# Mutating a minibinder against cytochrome c from Rhizobiaceae

Target sequence: MRKFSLALACLLICTGAASADEIEERQALMKRNGDTMKILAPMAKGEAPFDQAAAMEGFEHFVDTANRLPDLFPETSRTGGDTEASPKIWEDQAGFQAQIDAFREDAEAAVAAAPADLASFQTAFGSVAENCGDCHETYRIEKEN

Starting binder: EKSRAERYYELFRAIRRANPHASREAFAAIKRALGGDEEVFQEFINLVVDYSMKYSDGDFFLL

All structures and changes in binding described here are computed predictions, not measurements.

## 1. Y51R

Rate the binder mutation Y51R as positive, negative, or null for affinity.

Prediction: Positive, most likely. On binder helix 3, tyrosine lies against target E130 and hydrogen-bonds to E137. Arginine forms salt bridges with both and with D134, keeping a hydrogen bond to the G133 backbone. Its positive charge probably suits this acidic patch. This variant becomes the working design.

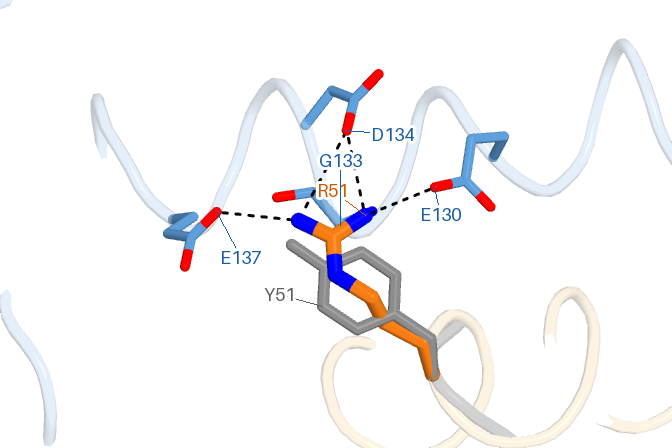
Y51R beside target E130, G133, D134 and E137, with the old side chain gray, the new one orange and target residues blue. The close-ups each come from a single predicted structure, whose polar contacts are dashed; the text goes by what most predictions agree on, which may be fewer bonds.

## 2. I45T + D59E

Would I45T + D59E help or hurt the interaction with the target?

Prediction: Hurt. On helix 3, threonine still meets target A44 and Q122, but offers less nonpolar surface than isoleucine. In the binder's tail, residue 59 switches its salt bridge from target K143 to R140, while binder R24 loses its bridge to target D106. Either mutation could be responsible, and neither is kept.

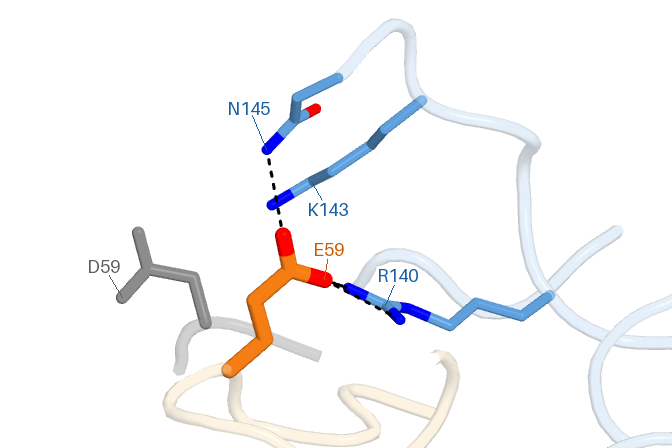
D59E with target R140, K143 and N145.

## 3. F27M + L63F

After F27M + L63F, does the binder attach better than before?

Prediction: Yes, it attaches better. Methionine on helix 2 preserves the contacts with target T123 and G126. The terminal phenylalanine retains leucine's packing against target M30, F73, A85 and R140 and extends it to R26 and I89. The ring may fill this largely nonpolar pocket more fully, though the two effects cannot be separated. Both mutations join the working design.

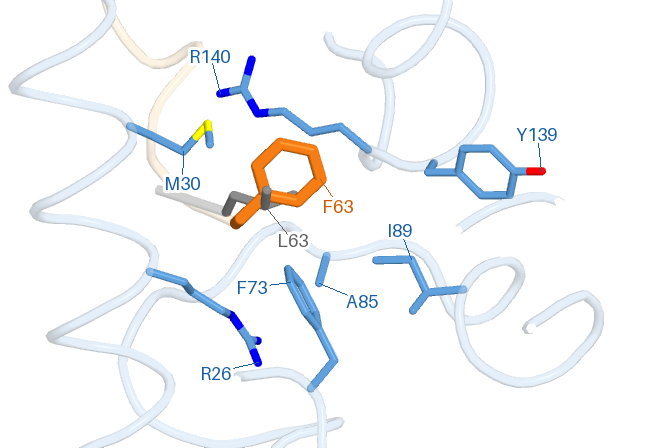
L63F among target R26, M30, F73, A85, I89 and R140.

## 4. Y55R + L62Y

Is Y55R + L62Y positive, negative, or null for affinity?

Prediction: Null, most likely. Arginine on helix 3 gains a salt bridge to target E142. In the tail, tyrosine reaches target Q27 but gives up D82 and a backbone hydrogen bond with E84. Gains and losses may cancel, and the working design stands.

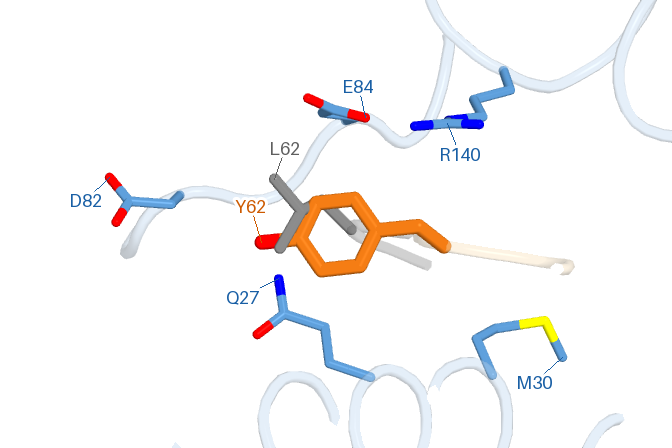
L62Y near target Q27, D82 and E84.

## 5. R16D

Would R16D help or hurt binding?

Prediction: Neither, really. On helix 1, arginine forms salt bridges with target D106 and D134. Aspartate loses both and puts negative charge near E130 and D134. Binder R13 picks up a bridge to target D134, which may compensate. The mutation is not kept.

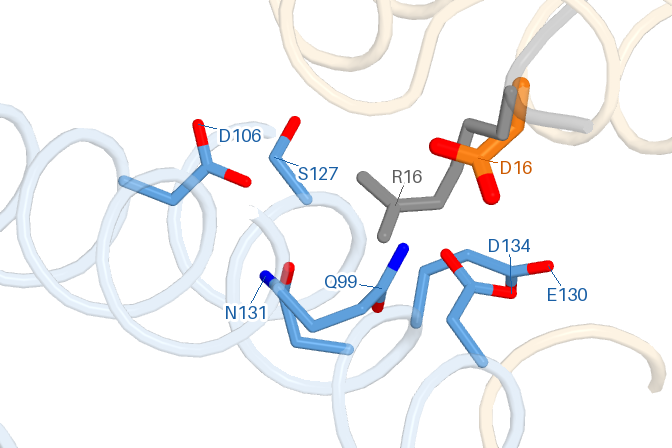
R16D with target D106, E130, N131 and D134.

## 6. R16G + N46Q

Does R16G + N46Q make the binder attach better?

Prediction: No, about as before. Glycine removes arginine's salt bridges and its hydrogen bond to target N131. On helix 3, glutamine rests against target K45 as asparagine does. Binder R16 seems less important than its contacts suggest. The working design is unchanged.

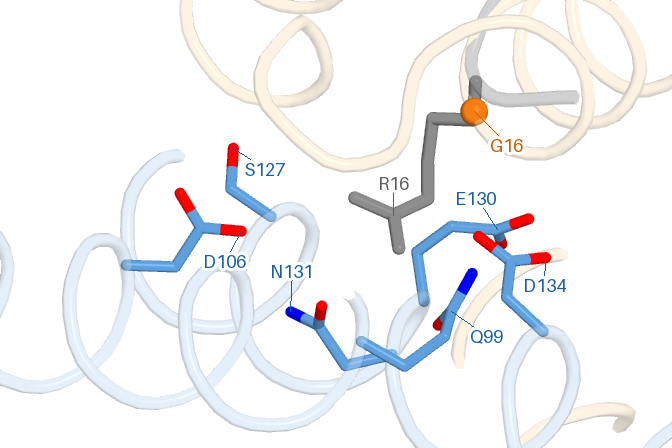
R16G facing target D106, N131 and D134.

## 7. R16E + M53I

Rate R16E + M53I as positive, negative, or null for affinity.

Prediction: Null, most likely. Glutamate touches target E130 but sits near the like charge of D134. On helix 3, isoleucine keeps only target A41 from methionine's M37, K38 and A41. The contacts do not explain why these losses are tolerated. Neither mutation is adopted.

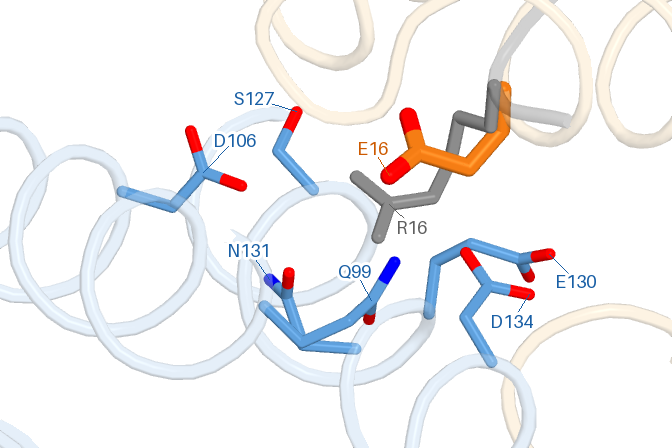
R16E near target D106, E130 and D134.

## 8. F12I

Would F12I help or hurt the interaction?

Prediction: Neither, really. Phenylalanine on helix 1 leans on target E130, which the smaller isoleucine only grazes. The ring's contact apparently contributes little. The working design retains F12.

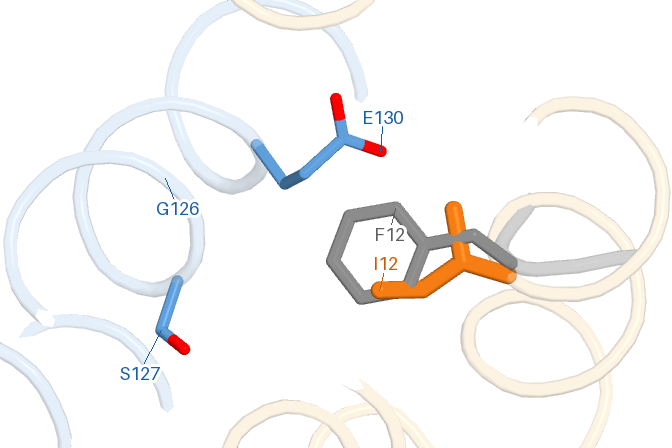
F12I beside target G126, S127 and E130.

## 9. F41D + V49M + L62V

With F41D + V49M + L62V, does the binder attach better than before?

Prediction: No, it attaches far less well. On helix 3, aspartate largely loses phenylalanine's contact with target Q122, and methionine trades target K45 for M37. In the tail, valine loses target D82 and E84, bonding through its backbone to R140 instead. Replacing an aromatic ring with a charge is a plausible cost, but no mutation is tested alone. All three are dropped.

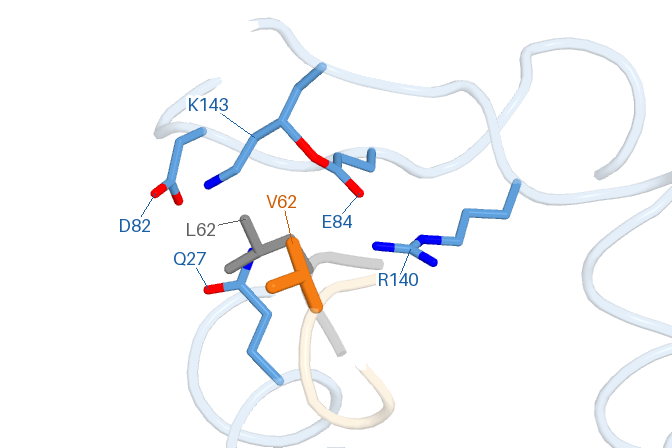
L62V with target D82, E84 and R140.

## 10. L62M

Is L62M positive, negative, or null for affinity?

Prediction: Null, most likely. Leucine lies along target D82 and E84, whereas methionine is modelled against M30, H136 and R140. The tail may have alternative arrangements of similar value. The working design keeps leucine.

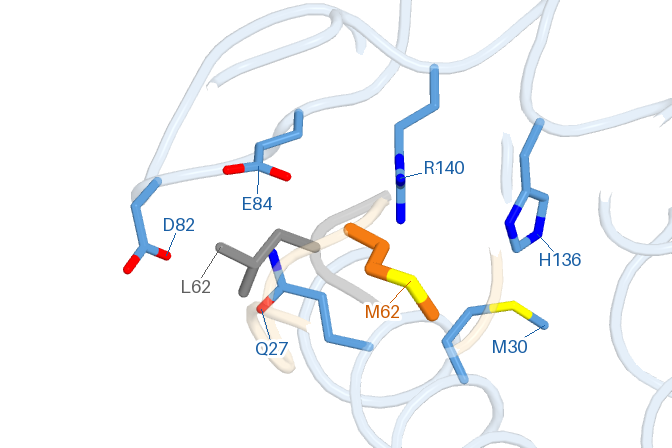
L62M among target M30, D82, E84, H136 and R140.

## 11. M27L + D50Y

Would M27L + D50Y help or hurt binding?

Prediction: Neither, really. Leucine on helix 2 keeps target T123 and G126 and adds S127. On helix 3, tyrosine forfeits aspartate's salt bridge with target K45 and finds no lasting partner. That bridge may be minor, or the added packing may offset its loss. Neither mutation carries forward.

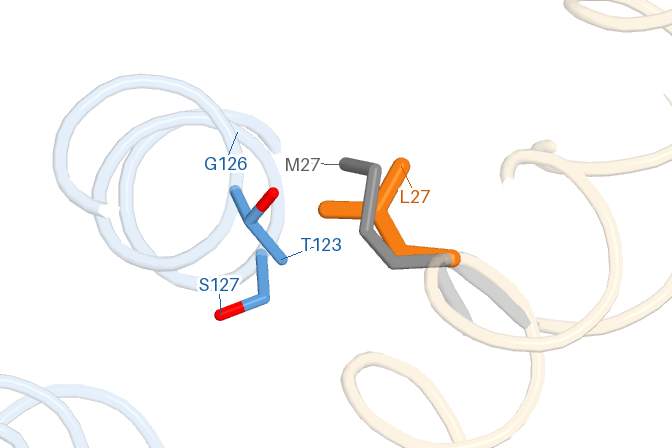
M27L against target T123, G126 and S127.

## 12. R16Y + L62N

Does the binder hold the target better after R16Y + L62N?

Prediction: No, about as before. Tyrosine loses arginine's salt bridges but hydrogen-bonds to target Q99 and N131. Asparagine loses target D82 yet preserves the bond with E84, which joins backbone atoms and so need not depend on leucine. The working design stays.

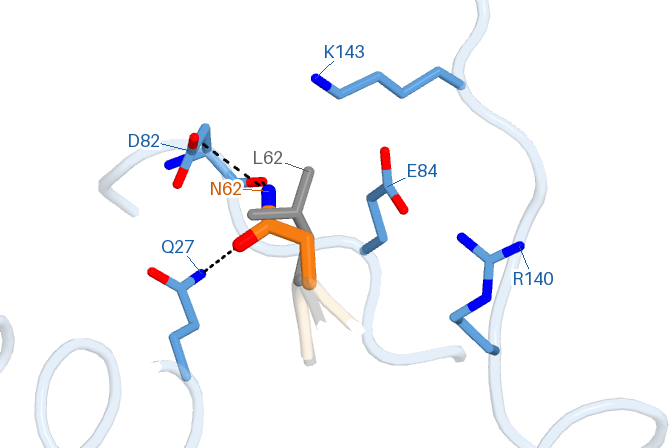
L62N near target D82 and E84.

## 13. R16T + S52A + Y55E

Rate R16T + S52A + Y55E as positive, negative, or null for affinity.

Prediction: Positive, most likely. Threonine hydrogen-bonds to target D134 in place of arginine's salt bridge, and binder R17 gains a bridge to target E137. On helix 3, alanine stays against target A129 without serine's hydrogen bond. Glutamate loses tyrosine's contact with target E137, while its backbone bonds to H136 and R140. Alanine favors helices and may suit this close approach, but the credit cannot be divided. All three enter the working design.

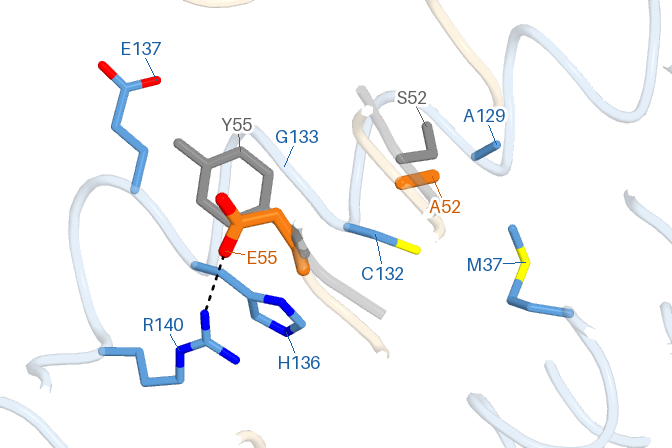
Y55E + S52A with target A129, G133, H136, E137 and R140.

## 14. K31M + I45L + F60S

Would K31M + I45L + F60S help or hurt the interaction?

Prediction: Neither, really. Methionine on helix 2 loses lysine's hydrogen bond to target T123. Leucine covers target A44 and Q122 as isoleucine does, and tail residue 60 hardly engages the target either way. With packing largely preserved, the lost bond seems affordable. None of these is retained.

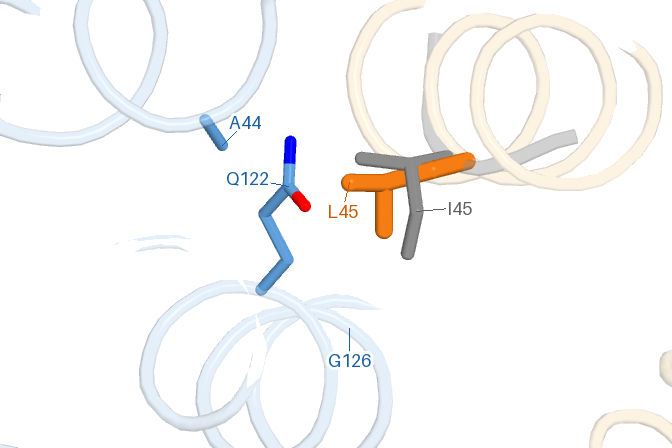
I45L beside target A44, Q122 and G126.

## 15. F12R + T16Y + F60Q

After F12R + T16Y + F60Q, does the binder attach better?

Prediction: No, it attaches far less well. On helix 1, arginine still touches target E130, and tyrosine hydrogen-bonds to N131 rather than D134. Glutamine only brushes target R140. Binder R51, however, loses its salt bridge to target E130. Since variant 12 tolerates Y16, the cost may come from R12 or from the combination disturbing this patch. The variant is discarded.

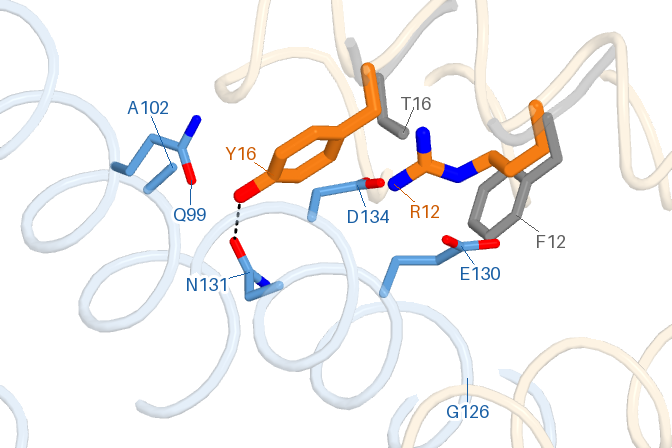
T16Y + F12R facing target E130, N131 and D134.

## 16. F12W

Is F12W positive, negative, or null for affinity?

Prediction: Null, most likely. Tryptophan keeps the packing against target E130 and adds a hydrogen bond to it. Binder R13 gains salt bridges, but binder T16 and S23 lose hydrogen bonds, perhaps evening the balance. Phenylalanine stays.

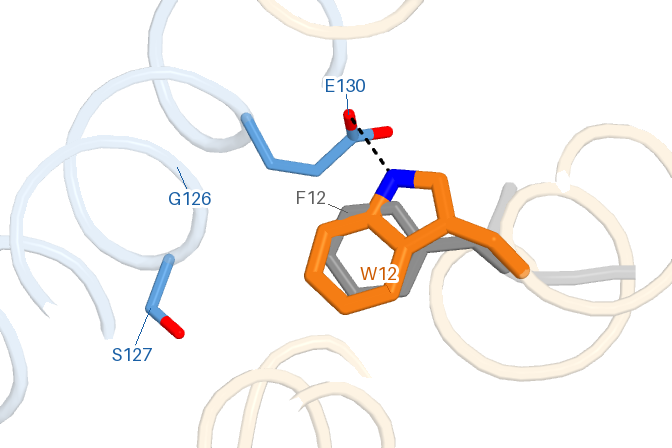
F12W with target G126, S127 and E130.

## 17. L62M

Would L62M help or hurt binding in the present working design?

Prediction: Neither, really. This time methionine keeps leucine's contacts with target D82 and E84 and adds a backbone hydrogen bond to Q27. Together with variant 10, this suggests little preference between the two side chains. Leucine remains.

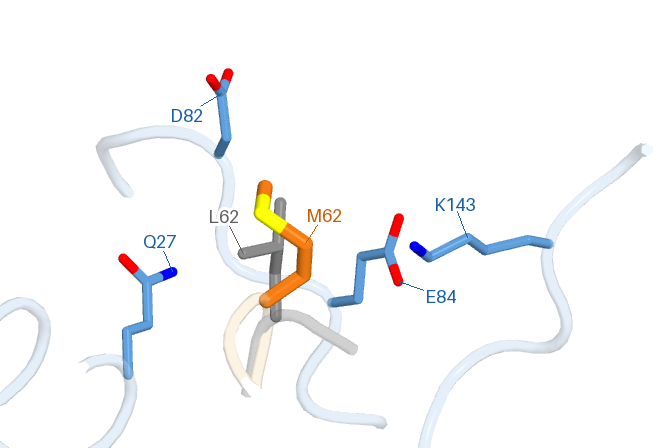
L62M near target Q27, D82 and E84.

## What the target wants

The best design is variant 13, carrying Y51R + F27M + L63F + R16T + S52A + Y55E. It is predicted to bind far better than the start, and its interface is modelled with confidence.

Final binder: EKSRAERYYELFRAITRANPHASREAMAAIKRALGGDEEVFQEFINLVVDRAMKESDGDFFLF

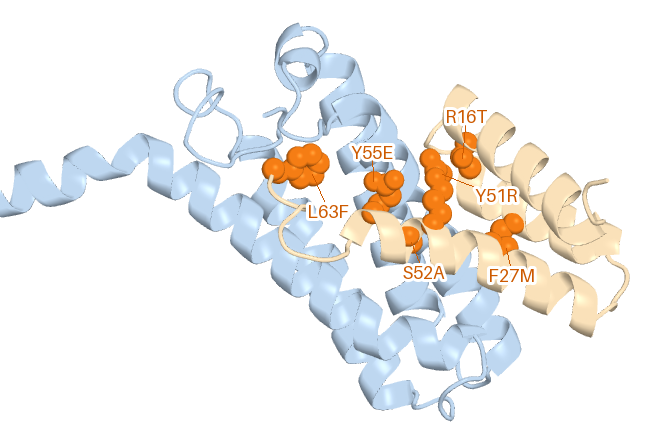
The final complex, with the target pale blue, the binder pale orange and side chains that differ from the start as orange spheres.

The predictions most clearly favor arginine at binder position 51, facing target E130, D134 and E137. Positive charge is not needed everywhere around that patch, since binder position 16 tolerates even acidic residues.

Evidence from combined mutations favors an aromatic residue at binder position 63 for the pocket around target M30, F73 and A85, and methionine or leucine at 27 against target T123 and G126. It also supports a small alanine at 52 against target A129, together with binder T16 and E55.

The predictions favor keeping binder F41, V49 and a nonpolar residue at 45, which together cover target A41, A44, K45, Q122 and F125. Polar replacements at binder positions 41 and 45, and binder R12 paired with Y16, are best avoided, although each appears only alongside other mutations.